# Fitting a minibinder to a LysR family regulator

A proline sits within a helix of the target, a LysR family transcriptional regulator from Actinomycetes. It is an unusual place for a residue with no backbone hydrogen to donate, and its ring faces our 63-residue helical minibinder.

Target sequence: MPHSEPDASTAPLDISLLRTFLAVHRAGSFTAAARLLGLSQPTVTTQMRSLEEQLGRELFERQPRGVVPTSVADELAAEVAAPLDALAAVADRRGAGADQPPDRSE

Starting binder: MSDIVDIFFSVLSELMRNRGNEEEIQRAIKKLKKKAAEMGLSEEAEAAERVVIRLFNFIRRRA

Here is the predicted structure of the unmutated complex.
């Protein structure tokens, strides 16, 4: 039996979760970040919970007016924003060459 | 997204989970960067390394 579904506590860290996190932190709302990423708002919420579980730290607090980043989230964003932006820029150049199919192996 | 970035995060996540020592982590990073350079993907590897190192240090800073 193949094991394709990891446990939540042992799941590998996924860079897409960090990308979603940065979009949420910058946009100030899960709804705005979802629109920017082409995801549903429930998907963004689920991804942020998964990231919090993998880091062992809360990144967003629910409040009557919405979701507010914690000081941990502010620190994380400050640490990873520049290198994530650099990575996205490099990936865009590689993936944006002509009309290249996205799933081609190199 | 390139396969090298996914491999970087997968390897390092596994090492962090296994409580690997810093020498094992640095050795894995060096090997991945050398492979990326051979494939012409040094810019992706360097950017991914910076994210992973910052994230890893962040996780371990005040555990």
């Amino acid at each position: 039996m193949p094991h394709s579904e990891p446990d939540a506590s042992t799941a590998p860290l996924d860079i897409s979760l960090l990308r979603t996190f940065l979009a949420v932190h910058r946009a100030g709302s899960f709804t705005a970040a979802a629109r920017l990423l082409g995801l549903s708002q429930p998907t963004v919420t689920t991804q942020m919970r998964s990231l919090e579980e993998q880091l062992g730290r809360e990144l967003f607090e629910r409040q009557p007016r919405g979701v507010v980043p914690t000081s941990v989230a502010d620190e994380l964003a400050a640490e990873v924003a520049a290198p994530l932006d650099a990575l996205a820029a490099v990936a865009d150049r590689r993936g944006a060459g002509a009309d290249q199919p996205p799933d081609r192996s190199e | 997204m390139s396969d090298i970035v996914d491999i970087f995060f997968s390897v390092l996540s596994e090492l962090m989970r296994n409580r690997g020592n810093e020498e094992e982590i640095q050795r894995a990073i060096k090997k991945l960067k050398k492979k990326a350079a051979e494939m012409g993907l040094s810019e992706e590897a360097e950017a991914a390394e910076r994210v992973v190192i910052r994230l890893f240090n962040f996780i371990r800073r005040r555990a």

The structures here are computed, and every outcome reflects how a model rates the interface, with nothing measured. Each candidate is compared with the parent sequence, the best design up to that point. Mutations are always in the binder.

## Candidate 1

Q: Binder V51 rests against target P83 and L84, F58 against V72, E75 and L76, and I59 against L55, while R62 grazes target R57. What does V51I + F58H + I59E + R62Y do?

A: It comes out far behind in the prediction, with no reliable placement on the target. Putting polar groups at 58 and 59, against largely nonpolar partners, is a plausible cause.

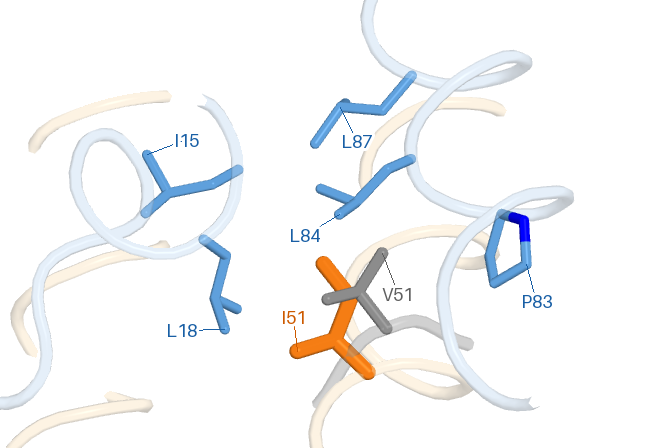
V51I, laid onto the parent's pose near target I15, P83, L84 and L87, with the old side chain gray, the new one orange and the target blue. Only one of the repeated predictions is pictured each time, with dashes for its possible hydrogen bonds; the text goes by what most predictions agree on, which may be fewer bonds.

## Candidate 2

Q: Binder M1 brushes target R19, and R62 brushes R57. Binder S13 lies against target P12 and L13, hydrogen bonding to the L13 backbone. How does M1P + S13N + R62N fare?

A: The modelled interaction gets much stronger, and this becomes the parent sequence. N13 keeps the serine's contacts, P1 has no steady partner, and N62 hydrogen bonds to target R57, including through backbone. Replacing an arginine beside another arginine with a neutral partner may explain the gain, though no mutation is tested alone.

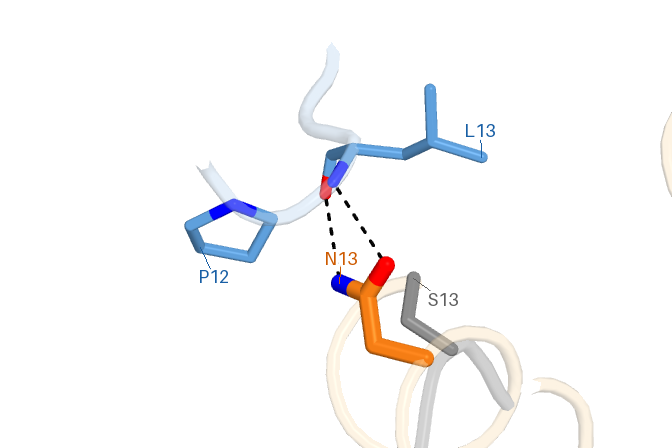
S13N beside target P12 and L13.

## Candidate 3

Q: Binder A47 touches target L87, the binder's L55 touches target L18, and F58 covers target L55, V72, E75 and L76. What follows from A47I + L55V + F58R?

A: The candidate is far inferior by the score, and the model cannot dock it convincingly. The likeliest liability is arginine at 58, which brings a charge to a mostly greasy patch.

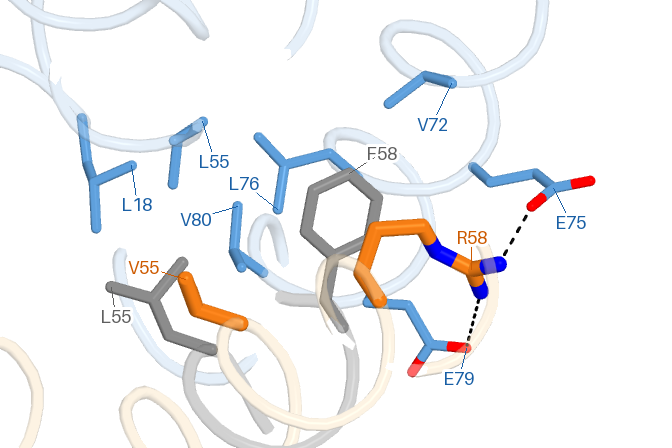
F58R + L55V among target L18, L55, V72, E75 and L76.

## Candidate 4

Q: Binder F9 nestles among target L13, D14, I15 and L18. Binder N13, G40 and N62 hydrogen bond to target L13, R94 and R57, respectively. Does F9L + N13L + G40V + N62K help or hurt?

A: It is expected to hurt badly, and no dependable pose emerges. Leucine cannot hydrogen bond through its side chain, valine may strain the glycine's loop, and lysine puts positive charge near target R57. Any of these could contribute.

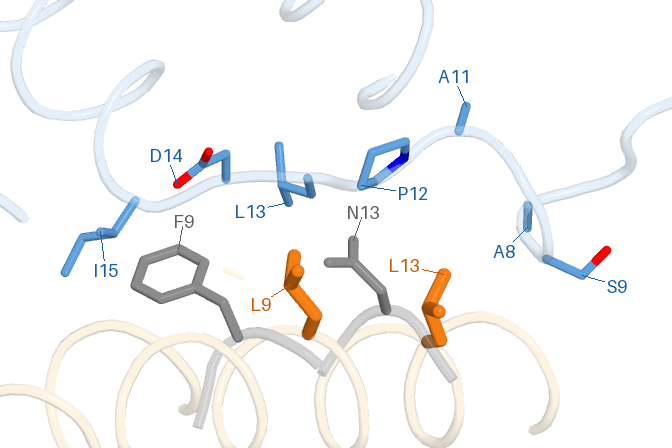
F9L + N13L near target P12, L13, D14 and I15.

## Candidate 5

Q: Binder F9 still sits among target L13, D14, I15 and L18, S10 has no regular partner, and A47 meets target L87. What about F9M + S10A + A47I?

A: This combination is predicted to diminish binding sharply. I47 reaches target P83, A86 and L87, and A10 remains free, but M9 keeps only D14 and I15. Binder V5 also loses target I15, and N13 no longer leans on target L13. The first helix seems to loosen, although which mutation causes that is unclear.

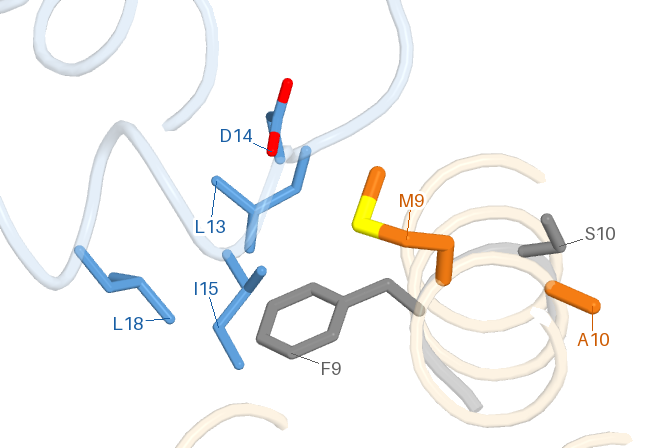
F9M + S10A near target L13, D14, I15 and L18.

## Candidate 6

Q: The backbone of binder G40 hydrogen bonds to target R94. A47 faces target L87, V51 faces P83 and L84, and F58 faces the patch around V72. What comes of G40W + A47Y + V51Y + F58N?

A: It falls far behind in the prediction and finds no trustworthy pose. Tyrosines at 47 and 51 probably crowd the target helix, while asparagine at 58 gives up a broad nonpolar surface.

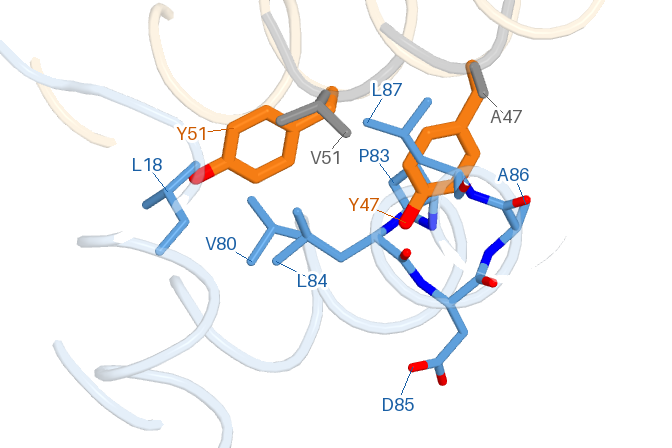
V51Y + A47Y, laid onto the parent's pose near target P83, L84, A86 and L87.

## Candidate 7

Q: Binder E44 lies against target V90 and forms a salt bridge with R94. F58 covers target L55, V72, E75 and L76, and N62 bonds to R57. How does E44D + F58Y + N62H compare?

A: The modelled interaction gets much weaker. D44 keeps the salt bridge. Y58 hydrogen bonds to the backbone of target V72 but stops packing against V72 and L55, and H62 only skims R57 and E75. Binder R61 loses its salt bridge to target E75, while R54 gains one to E79. The new polar contacts apparently do not repay the losses.

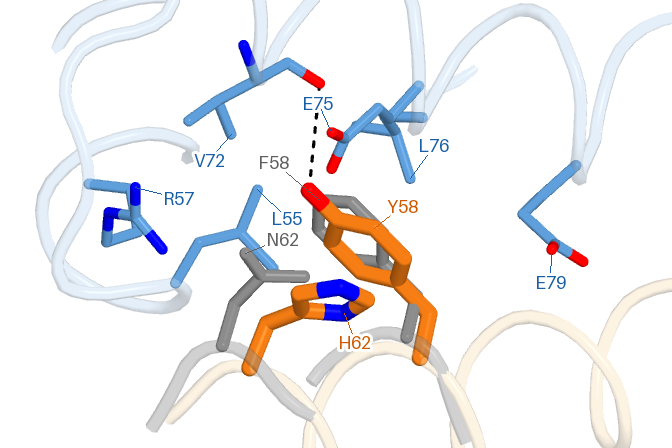
F58Y + N62H near target L55, R57, V72 and E75.

## Candidate 8

Q: Binder R50 leans on target P83, and V51 on P83 and L84. What is the effect of R50V + V51I?

A: The pair is predicted to boost binding and is carried forward. Both positions keep their partners, while binder E44 gains target L87, and R54 trades contact with P83 for a salt bridge to E79. Branched nonpolar side chains plausibly suit the proline ring and neighboring leucine. In hindsight, V51I is an unlikely culprit in candidate 1.

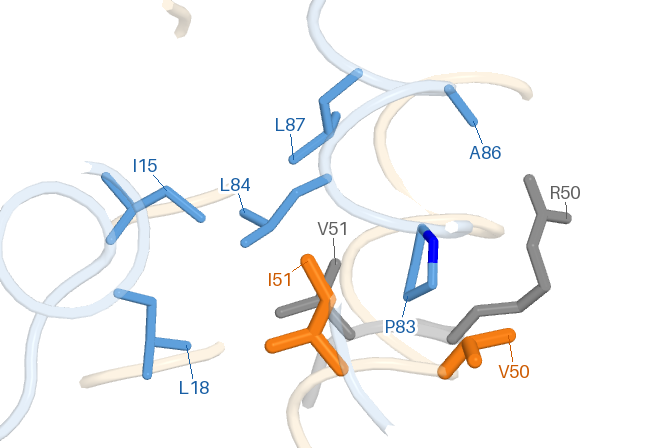
V51I + R50V near target P83, L84, A86 and L87.

## Candidate 9

Q: Binder L41 only just reaches target R94. E44 lies along target L87, V90 and R94, pairing with the arginine's charge. What happens with L41K + E44W?

A: The result is far inferior by the score. W44 retains target L87 and V90 but loses R94, and K41 has no steady contact. The first helix also changes partners, with binder V5 leaving target I15 and L87. Removing an acid and adding a base near R94 probably unsettles the fit.

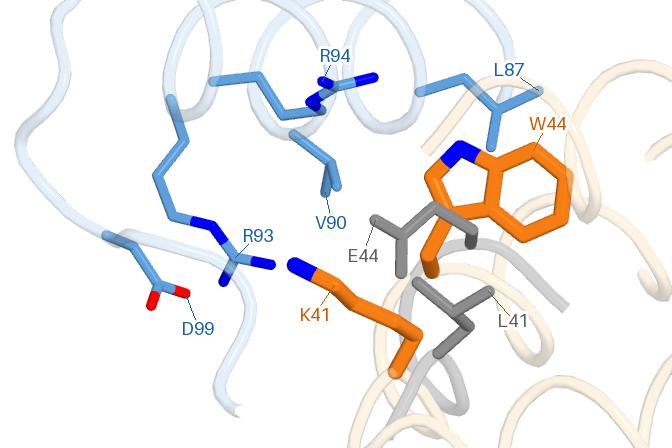
E44W + L41K near target L87, V90, R93 and R94.

## Candidate 10

Q: Binder N13 and M16 both meet target L13, F58 meets V72, E75 and L76, and R61 forms a salt bridge with E79. Where does N13L + M16L + F58Y + R61E land?

A: Far behind in the prediction, without a credible binding position. Glutamate at 61 would likely repel target E75 and E79, and both N13L and F58Y recur from earlier losing candidates.

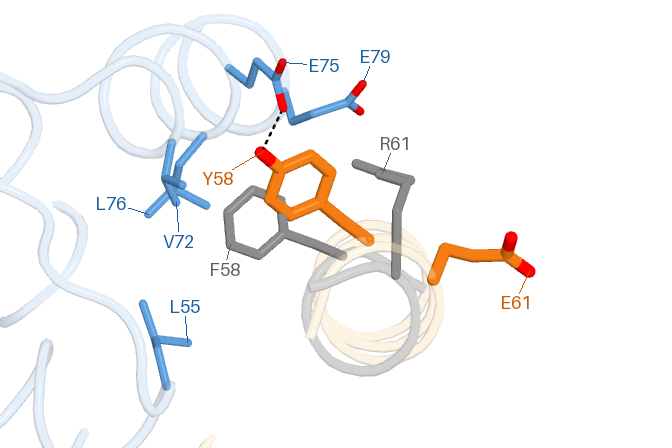
F58Y + R61E near target V72, E75, L76 and E79.

## Candidate 11

Q: Binder M16 touches target L13, A47 touches L87, and the binder's L55 touches target L18. I25 has no steady partner. What does M16I + I25L + A47I + L55V bring?

A: It is superior by the score and becomes the parent sequence. I47 spreads across target P83, A86 and L87, and binder F58 regains target L55. Binder I16 and V55 make only glancing contacts, and L25 makes no steady one. Fuller nonpolar coverage at 47 may help, but A47I also appears in losing candidates 3 and 5, so its company matters.

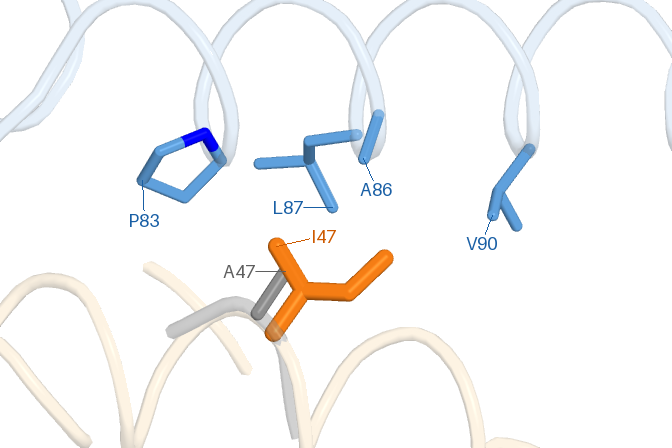
A47I beside target P83, A86, L87 and V90.

## Candidate 12

Q: Binder V5 sits against target I15 and L87. E43 rests on target V90 and forms a salt bridge with R93. How does V5L + E43W perform?

A: It is expected to hurt, and the parent stays. L5 loses target I15, and W43 lies against V90 and R93 with no charge to offer. Greater bulk seems a poor exchange for those interactions.

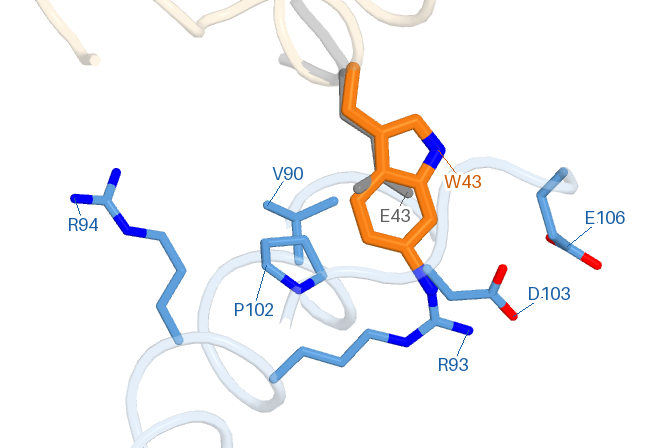
E43W near target V90, R93 and R94.

## Candidate 13

Q: Binder D6 grazes target I15, E43 pairs with R93, F58 covers the V72 patch, and R61 pairs with E75 and E79. What results from D6M + E43Q + F58I + R61Y?

A: The modelled interaction weakens greatly. M6 and Y61 have no lasting contacts, and Q43 merely brushes target V90. I58 touches target E75, L76 and E79 but leaves L55 and V72. Lost salt bridges and poorer nonpolar coverage probably add together.

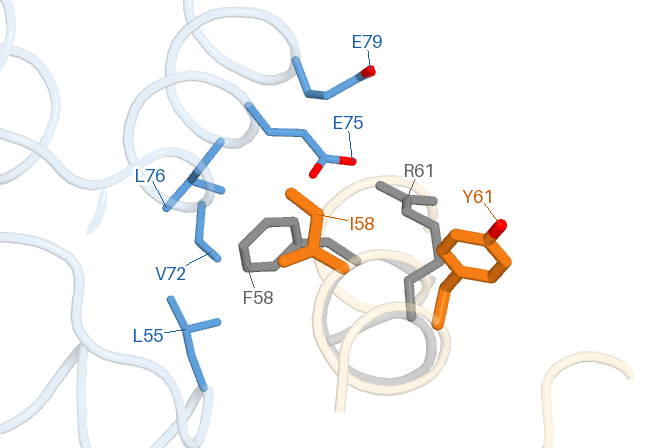
F58I + R61Y near target L55, V72, E75 and E79.

## Candidate 14

Q: Binder E44 meets target L87, V90 and R94, F58 occupies the V72 patch, I59 touches target L55, and A63 is free. What about E44W + F58H + I59F + A63I?

A: A large drop in binding is predicted. F59 spreads over target L55, R57, V72 and L76, but H58 keeps only E75, W44 keeps only L87, and I63 stays free. Binder R61 loses its bridge to target E79, and N62 its backbone bond to R57. Moving the phenyl ring along by one position apparently cannot offset all this.

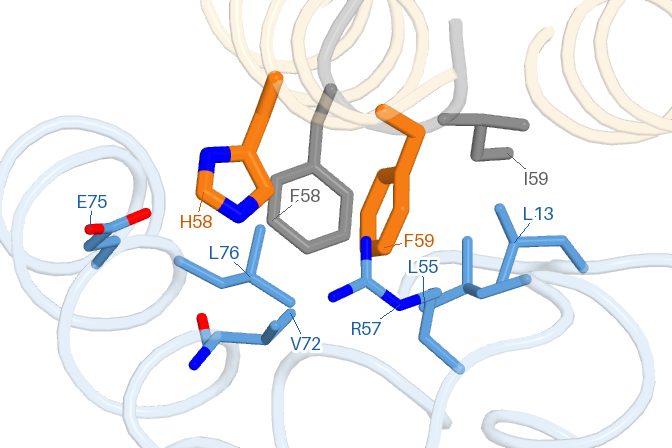
F58H + I59F near target L55, R57, V72, E75 and L76.

## Candidate 15

Q: Binder V5 touches target I15 and L87, G40 bonds to R94, L41 skims R94, and R61 pairs with E75 and E79. How does V5M + G40A + L41F + R61L turn out?

A: It comes out behind in the prediction. M5 and A40 preserve the old contacts, and F41 settles against target R94. L61 has no steady partner, which makes the missing salt bridges the most evident cost.

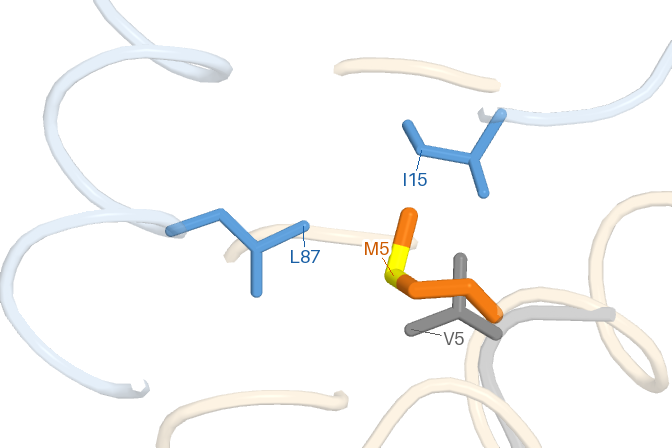
V5M beside target I15 and L87.

## Candidate 16

Q: Binder R17 has no regular partner, F58 covers target L55, V72, E75 and L76, and R61 pairs with E75 and E79. What does R17N + F58L + R61N do?

A: The candidate is inferior by the score. Neither asparagine engages the target steadily, and L58 holds only E75 and L76. Leucine keeps the nonpolar character but seems to lack the ring's reach, and the lost charge at 61 may matter as well.

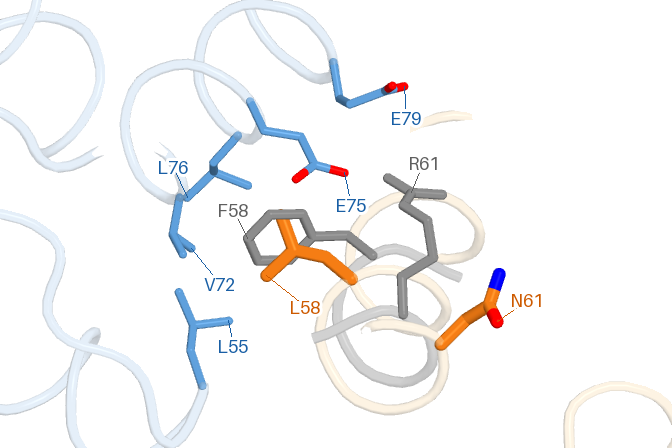
F58L + R61N near target L55, V72, E75, L76 and E79.

## Candidate 17

Q: Binder E43 and E44 pair with target R93 and R94. R54 forms a salt bridge with target E79 and bonds to its backbone, and F58 fills the V72 patch. What follows from E43M + E44D + R54I + F58V?

A: It is expected to hurt a great deal. M43 keeps only target V90, and D44 only its bridge to R94. I54 touches E79 and V80 without polar bonds, and V58 reaches just target L55. Contacts thin out along the helix, so the cost is probably shared.

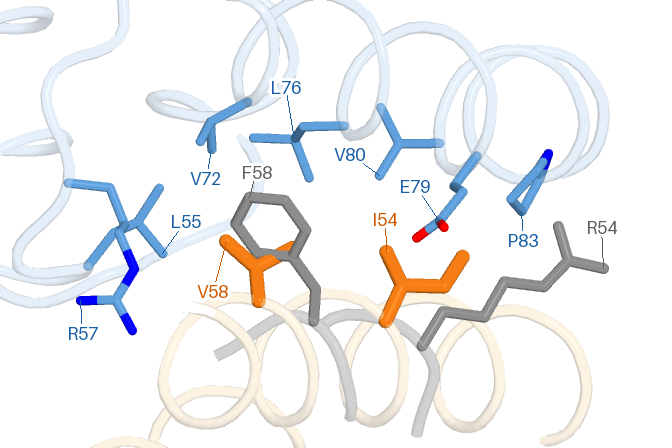
F58V + R54I near target L55, V72, L76, E79 and V80.

## Candidate 18

Q: Binder F9 contacts target L13, D14, I15 and L18, while Q26 and A36 have no steady partners. What is the effect of F9M + Q26D + A36G?

A: The prediction is essentially unchanged, and the parent sequence stays. M9 loses target L18 but, unlike in candidate 5, keeps L13. Binder I51 gains target I15, and D26 and G36 stay clear. Methionine can apparently stand in for the ring in this setting.

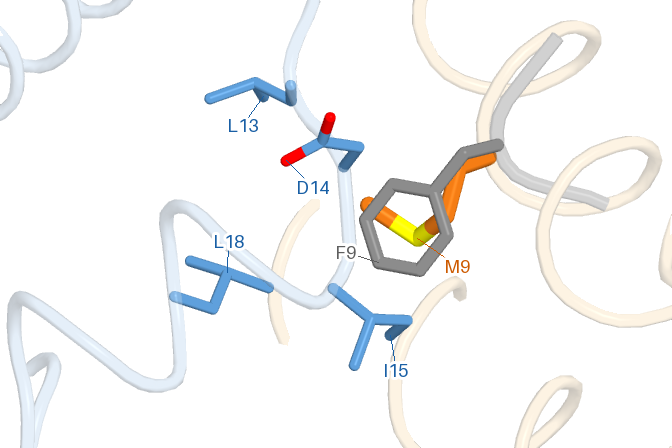
F9M near target L13, D14, I15 and L18.

## What this target wants

The best design is candidate 11, which accumulates the mutations of candidates 2, 8 and 11. It comes out far ahead of the start in the prediction, with a confidently modelled interface.

Final binder: PSDIVDIFFSVLNELIRNRGNEEELQRAIKKLKKKAAEMGLSEEAEIAEVIVIRVFNFIRRNA

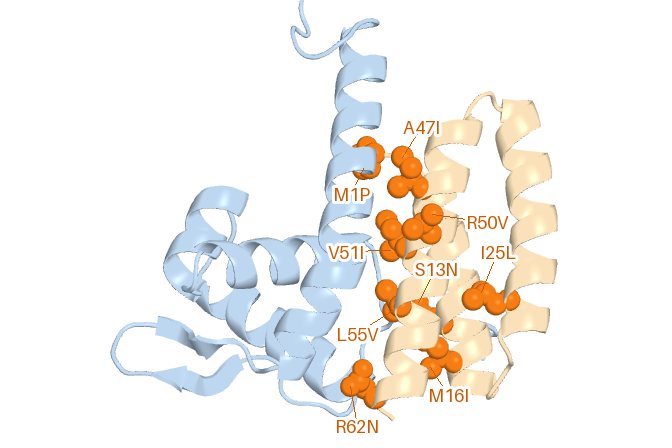
The final complex, with the target pale blue, the binder pale orange and side chains that differ from the start as orange spheres.

The predictions favor a nonpolar center, with branched side chains at binder 47, 50 and 51 covering target P83, L84, A86 and L87. On the first helix, they favor valine at 5 against target I15 and L87, phenylalanine or possibly methionine at 9, and a small hydrogen bonding residue at 13 for the backbone of target L13.

Further along, they favor phenylalanine at binder 58 over target L55, V72, E75 and L76, with I59 alongside. Every candidate replacing that ring loses ground, although each carries other mutations too.

Around this core, the predictions favor complementary polar groups. Binder E43 and E44 meet target R93 and R94, and the backbone of G40 also bonds to R94. Binder R54 and R61 serve target E79 and E75, and neutral N62 meets target R57. The combinations to avoid, by these predictions, put polar groups at 58, crowd 47 and 51 with aromatic rings, or give up the salt bridges for bulk.